# A nanobody against a zebra mussel immunoglobulin-like protein

The surface covered by this nanobody was a patch of strands and loops, mixing hydrophobic side chains with acidic ones. It belonged to an immunoglobulin subtype domain-containing protein from Dreissena polymorpha. Nobody measured binding: every structure and outcome here came from a prediction model.

Target: MPSELNFTTTLHSIVILNFTVIAYPEPQPSDYVWKKCDVEESNGHLQCFPLVDEGHFNVSIVDLTSYLTISDFIQHDIGRYVLTVQNGVGNAWNQTFLVVIKGTHYVSSIFS

Starting nanobody: QVQLQESGGGLVQPGGSLRLSCAASGFTFSKFIMYWVRQAPGEGREWVSVISRRGGTIYYADSVKGRFTIARDNVKNTLYLLMDSLKSDDTAVYYCAAYYRDPIIGELINHWGQGTQVTVSS

Predicted complex (target, then binder):
């Protein structure tokens, strides 16, 4: 499994995460799911919730690369982001990104 | 007062169907992304499905894909989850949750319902 990728950014910046999948058959756009994850609370698992395109988070796919754009990065955006991709024939990919502001600690996802 | 109120849970046999509803009041429902989230006893919360503000984007968890259908009615301020081919593993408390980032005041707003119990048992 790919290792976690680390990003350090600044408040109010634009952050762009991306991941390229080379697969046959090619995954459909709906097979790319970006999620934001909490530090686990109940049993030690990361709990991840899908992000939908709402302006602050923008998801696009160009060729075989999916992009998550985080516009105007704020404190609540600190944390782990996971891209999950499936191609419908049993292949699956996960890529985790940790995004922090210089000198801060990780905080919870969109539901905390 | 902001309120999300789930209904439609109950006891059903494996292979059965249920229709959950989540009635919203006290906020502008159409501005919110809506989730169904479930929690089995002794486990963490697990997302089930999500639907965008206008219903144009929908995701399902792999465990429910093809069996569950999410829908929303922005006129009636109601979120739905149609559950078919229910399995014992679907037994959980089901919550609706609303998420909104206000672009004017720059804060995150989320709301949770009280939950409705779904039990799938033979």

Numbering ran sequentially along each chain, without an antibody scheme. The binder's framework residues V37 and W47 lay against target F49, as did CDR1's Y35, which also hydrogen-bonded to the backbone of target P50. CDR2 met target V52 and E54, while CDR3 reached target H56, I74, H76 and F111. Each candidate was made from the best design so far, the baseline, and compared with it.

## 1. F29→L + R101→Y

Predicted binding was essentially unchanged by F29→L + R101→Y. Binder position 29 had no steady contact either way. The tyrosine kept arginine's packing against target H56 and I74 and traded a hydrogen bond to H56 for one to D72, perhaps an even exchange. The start remained the baseline.

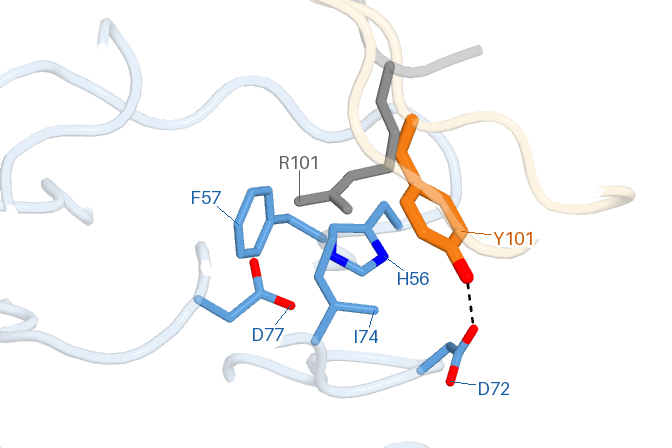
R101→Y, with the old side chain gray, the new one orange, and target residues including H56, D72 and I74 blue. These views use one predicted model apiece and draw its polar contacts as dashes; some don't hold up in repeat predictions, and the text doesn't count them.

## 2. N110→M

N110→M lowered predicted affinity. This CDR3 asparagine had only grazed target F111 and S112, and the variant could not be placed reliably, so the contacts left the loss unexplained.

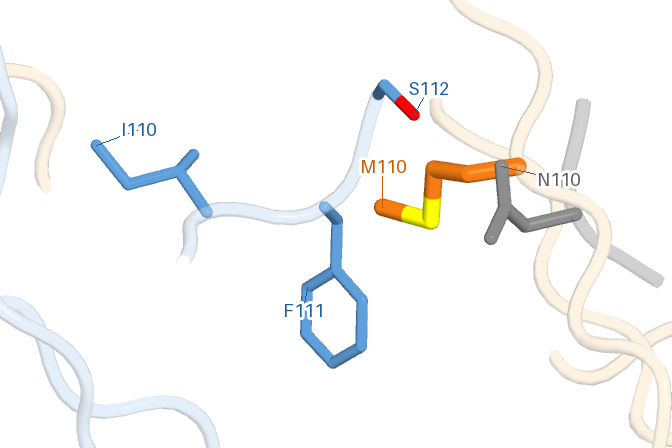
N110→M beside target I110, F111 and S112.

## 3. Y99→Q

With Y99→Q, the nanobody was predicted to bind worse. The CDR3 tyrosine had rested against target F111. No dependable pose emerged, but a polar amide was plausibly a poorer partner for that ring.

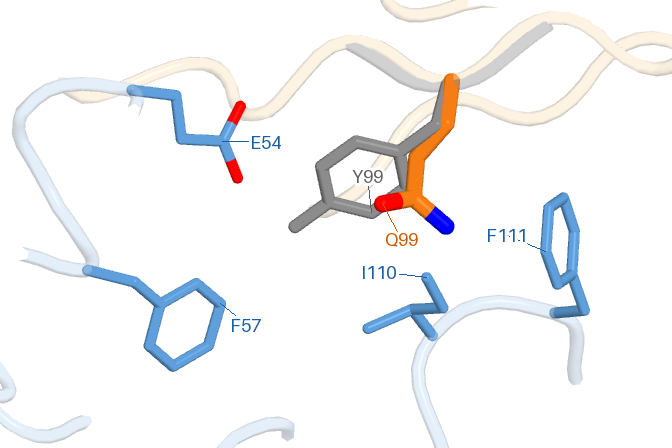
Y99→Q laid onto the baseline pose, near target I110 and F111.

## 4. Y35→W + R101→D

Y35→W + R101→D sharply reduced predicted binding and left the pose uncertain. Tryptophan may have crowded target F49 and P50, or aspartate may have been repelled by acidic target residues nearby.

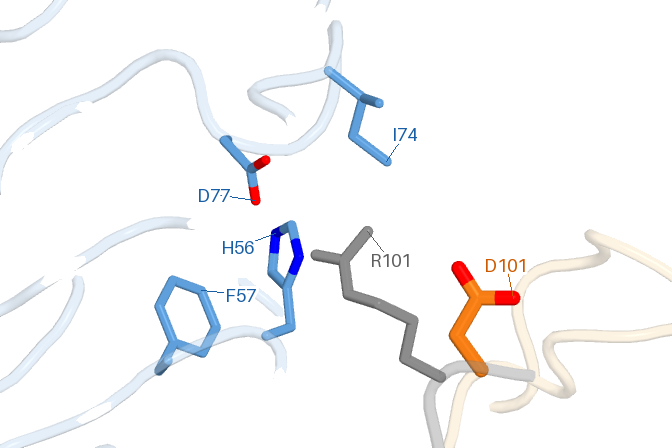
R101→D overlaid on the baseline pose, with target H56, I74 and D77.

## 5. Y35→M + Y59→L

Predicted affinity was lower for Y35→M + Y59→L. The swaps removed the rings that had met target F49 and, from CDR2, target V33 and V52. Either loss could have mattered, and the new arrangement was unresolved.

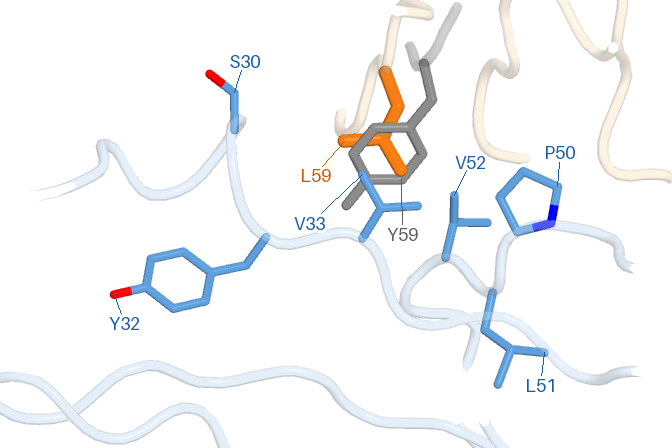
Y59→L near target V33, P50 and V52.

## 6. Y35→F + R101→S

The Y35→F + R101→S candidate was predicted to bind much worse, with no trustworthy placement. Phenylalanine lacked the hydroxyl for bonding to target P50, and serine was probably too short to span target H56 and I74.

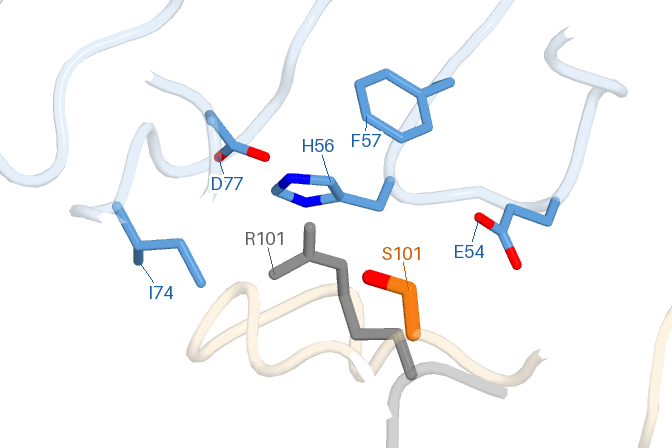
R101→S on the baseline pose, with target H56, F57 and I74.

## 7. R53→N + T57→V

R53→N + T57→V gave far lower predicted affinity and no clear pose. In CDR2, R53 had formed a salt bridge with target E54, whereas T57 had merely brushed target V52. The lost charge was a plausible cause, though the pair did not isolate it.

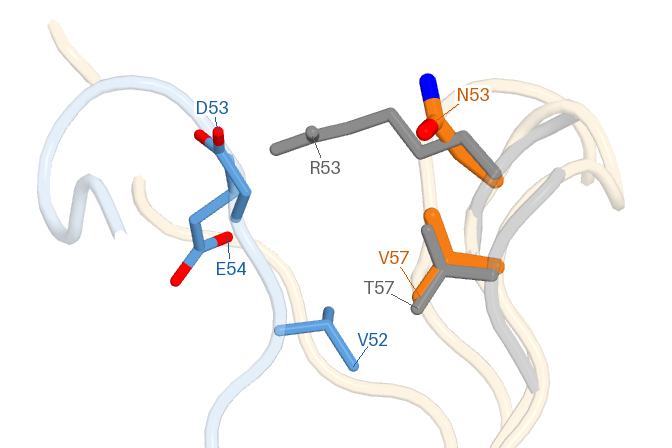
R53→N + T57→V superimposed on the baseline pose, by target V52, D53 and E54.

## 8. Y99→M + R101→N

Predicted binding was greatly reduced with Y99→M + R101→N. The swaps altered the binder's partners for target F111 and for target H56 and I74 at once. The resulting pose was unreliable, and their effects could not be separated.

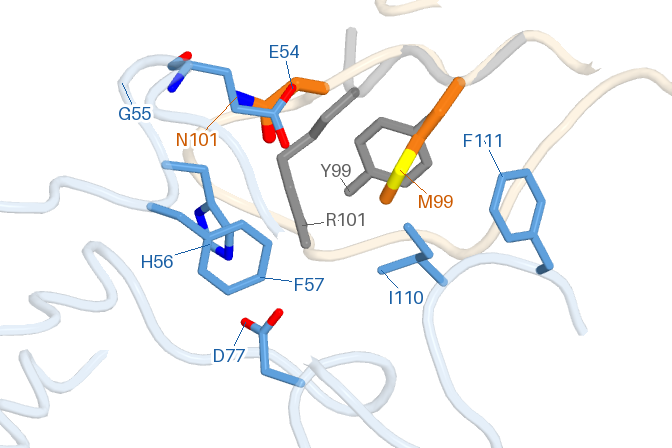
Y99→M + R101→N on the baseline pose, with target H56, F57 and F111.

## 9. Y35→F + R101→I

For Y35→F + R101→I, predicted affinity was much lower. Neither new side chain could supply the former hydrogen bonds to target P50 and H56, which may explain why no convincing complex formed in the model.

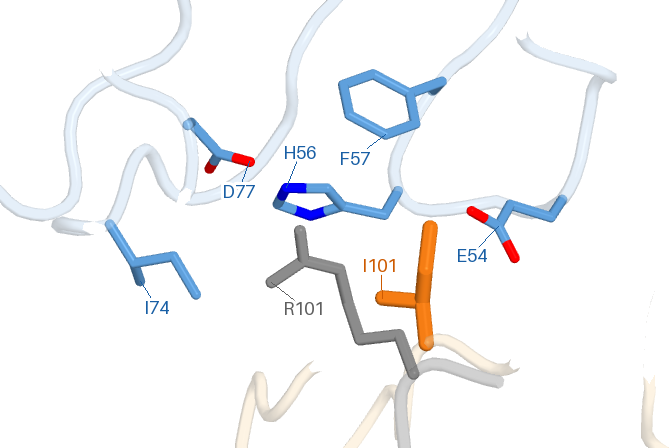
R101→I laid onto the baseline pose, near target H56, I74 and D77.

## 10. Y35→H

The single swap Y35→H strongly reduced predicted binding. Although the new pose was uncertain, the shorter, more polar ring probably could not both cover target F49 and reach the backbone of P50. Binder position 35 was thus sensitive on its own.

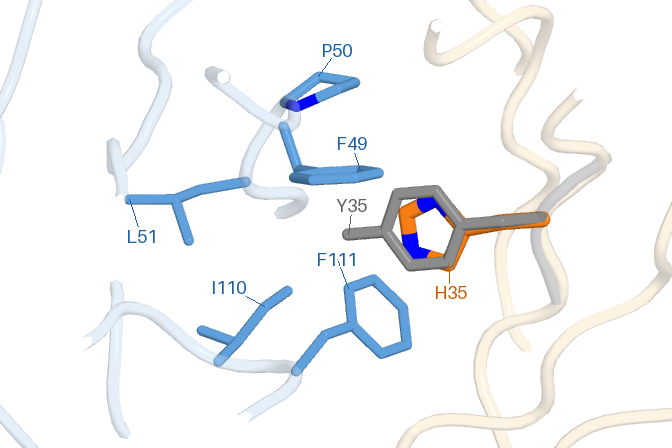
Y35→H overlaid on the baseline pose, with target F49 and P50.

## 11. Y99→E

The Y99→E candidate was predicted to bind worse and lacked a settled pose. Like glutamine, glutamate presumably made a poor neighbour for hydrophobic target F111. The starting design was still the baseline.

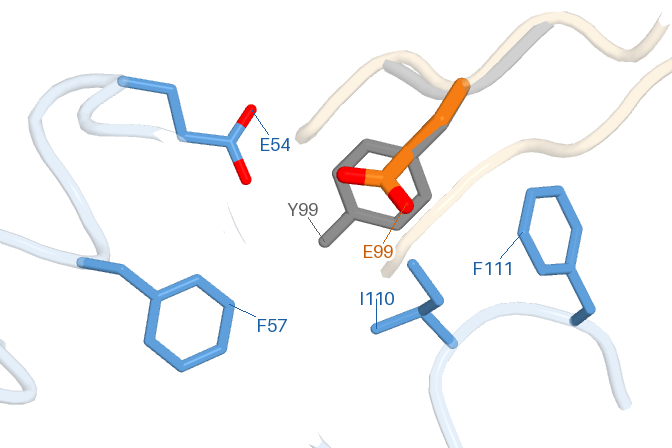
Y99→E on the baseline pose, near target E54, F57 and F111.

## 12. I33→V + G106→R

I33→V + G106→R improved predicted binding. In CDR1, valine kept isoleucine's contacts with target V52 and E54. In CDR3, where glycine had scarcely reached target I74, arginine packed against target H12 and formed a salt bridge with D72. That charge pair was a likely contributor, though neither swap was tested alone. Both entered the baseline.

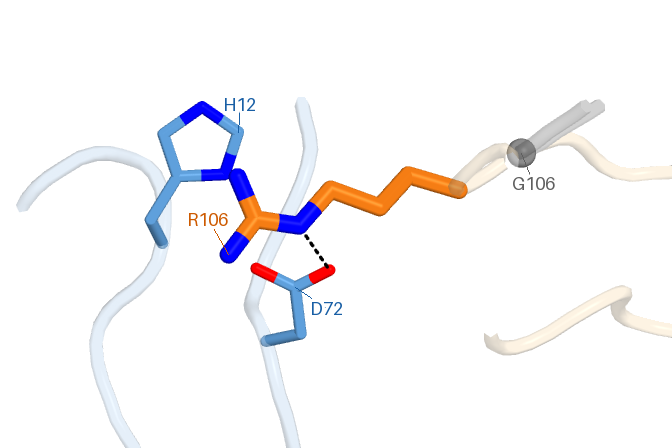
G106→R with target H12 and D72.

## 13. V33→L

Predicted affinity was lower after the binder swap V33→L. Leucine kept target V52 but lost E54, and the pose shifted, costing binder Y35 its hydrogen bond to target P50. Valine and isoleucine both branch close to the backbone, a shape that may have fitted better here. Valine stayed.

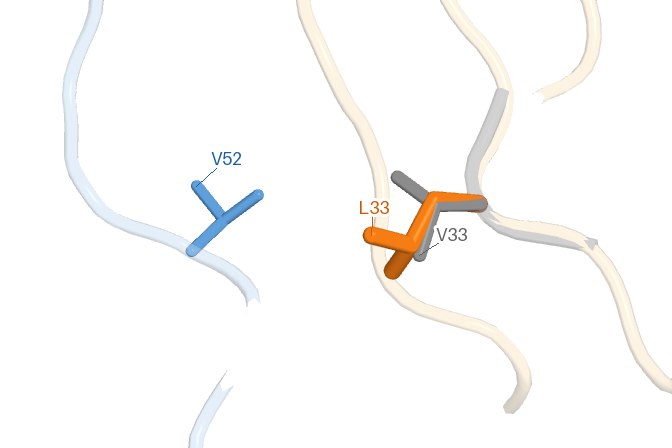
V33→L beside target V52, with the old binder laid onto the new pose.

## 14. V50→A + Y99→V

With V50→A + Y99→V, the nanobody was predicted to bind better. Alanine largely withdrew from target P50 and V52, and the new valine kept target F111 while releasing I110. Meanwhile, binder V33, Y59 and R101 gained contacts with target D53, P50 and F57, respectively. Smaller side chains may have let their neighbours settle closer. Both swaps were carried forward.

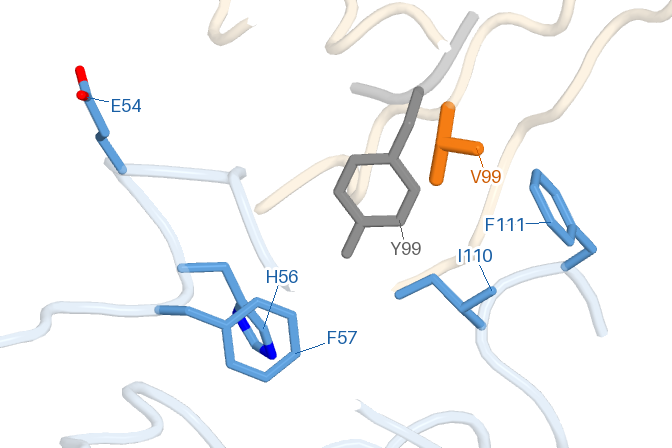
Y99→V near target F57, I110 and F111.

## 15. R53→Y

R53→Y made predicted affinity far lower. In this baseline, arginine only skirted target D53, E54 and G55, whereas tyrosine packed against E54, and binder V33 lost target D53. Those contacts hardly explained so large a drop. Longer-range attraction to the acidic loop may have mattered, and arginine was retained.

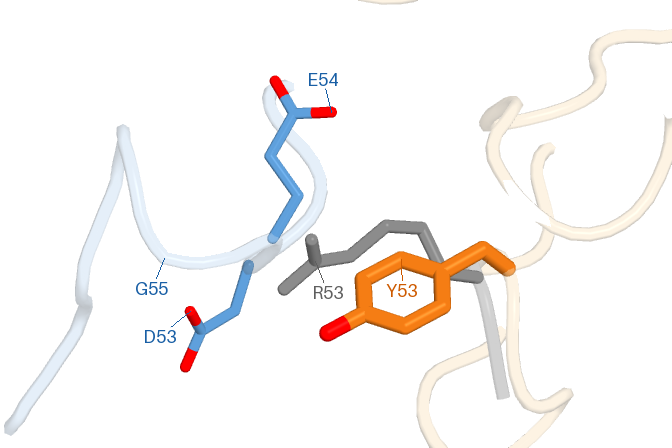
R53→Y beside target D53, E54 and G55.

## 16. R101→H

Predicted affinity was higher with R101→H. Histidine kept target H56 and F57 but gave up I74 and the salt bridge that arginine had by then formed with target D77. Binder R106 also lost its hydrogen bond to target H12 and its contact with I74. In return, binder Y35 and L108 packed against target I110, and binder N110 hydrogen-bonded to that residue's backbone. The compact ring may have allowed this closer fit, and it joined the baseline.

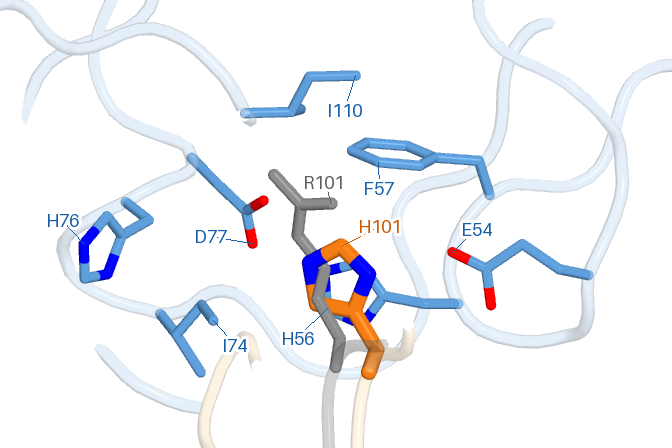
R101→H with target H56, F57, D77 and I110.

## 17. V99→Y

Restoring tyrosine with V99→Y reduced predicted binding. It kept target F111 and added packing and a backbone hydrogen bond at I110. However, binder Y35, A97 and R106 lost packing against target I110, F111 and D72, respectively, suggesting that the ring gained its contacts at their expense. This comparison isolated valine's advantage, and valine stayed.

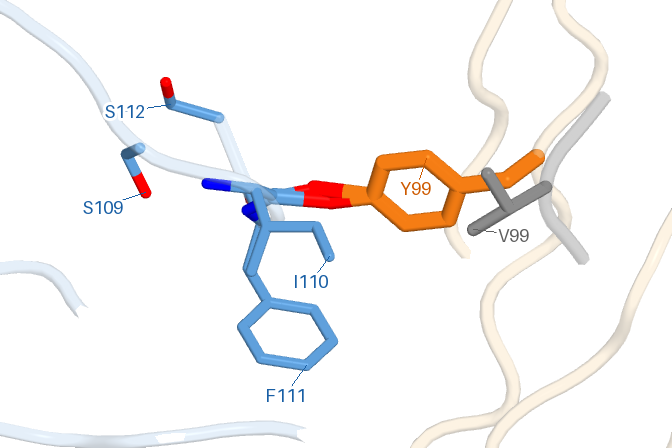
V99→Y beside target I110 and F111.

## 18. H101→Y + L108→V

H101→Y + L108→V left predicted binding about the same. Tyrosine kept target H56 and exchanged F57 for I74 and a hydrogen bond to D72. Valine held target H76 but lost I110, which also lost its bond to binder N110. Gains and losses may have cancelled, and neither swap was kept.

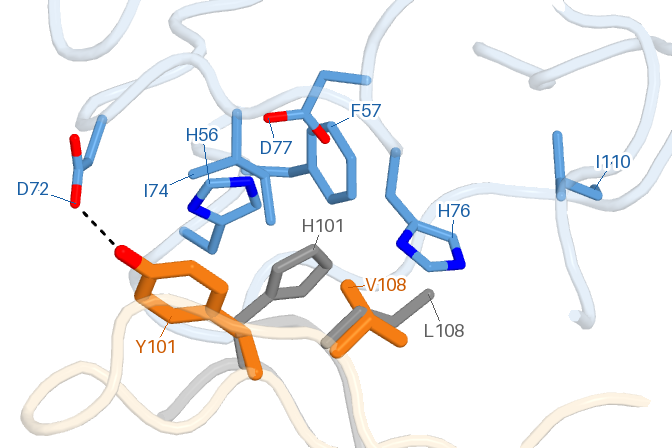
H101→Y + L108→V with target H56, D72, H76 and I110.

## 19. H101→E

The H101→E candidate was predicted to bind far worse and could not be positioned with confidence. Glutamate removed the ring that had met target H56 and F57, and its charge was probably unwelcome near target E54 and D77. Histidine remained.

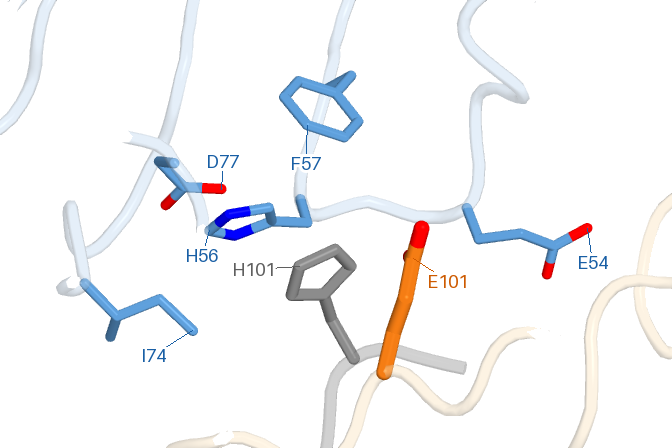
H101→E on the baseline pose, with target E54, H56, F57 and D77.

## What this target wanted from a binder

The best design was candidate 16, carrying I33→V + V50→A + Y99→V + R101→H + G106→R. It was predicted to bind far better than the start, although confidence in its modelled interface was moderate.

Final nanobody: QVQLQESGGGLVQPGGSLRLSCAASGFTFSKFVMYWVRQAPGEGREWVSAISRRGGTIYYADSVKGRFTIARDNVKNTLYLLMDSLKSDDTAVYYCAAVYHDPIIRELINHWGQGTQVTVSS

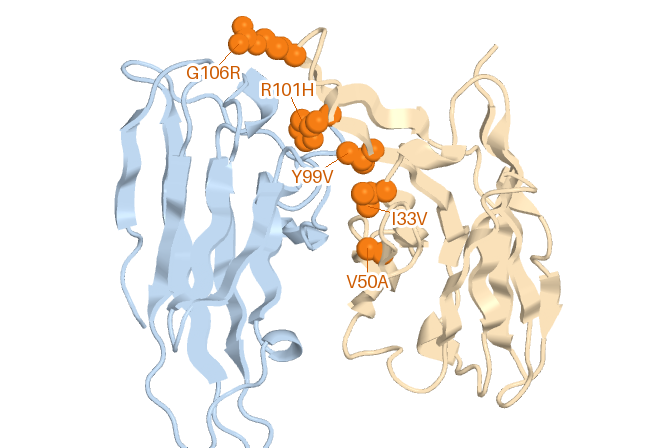
The whole final complex, with the target pale blue, the binder pale orange and the side chains that differed from the start as orange spheres.

The predictions favored a hydrophobic binder face, with V37, W47 and Y59 over the target's F49 to V52 stretch and Y35 bonding to its backbone. Beside target V52 and E54, they preferred valine to leucine at binder position 33. In CDR3, they favored a small hydrophobic residue at 99 against target F111 and histidine at 101 against target H56 and F57, with tyrosine tolerated there in paired swaps. Binder L108 and N110 held target I110. Arginine suited position 53 near the acidic loop, while binder R106, facing target D72, and A50 had support only from paired swaps.

The changes to avoid, by these predictions, were replacing binder Y35 or R53, putting glutamine or glutamate at 99, and placing an acid at 101. Extra contacts from a bulkier side chain did not ensure higher predicted affinity when its neighbours lost theirs.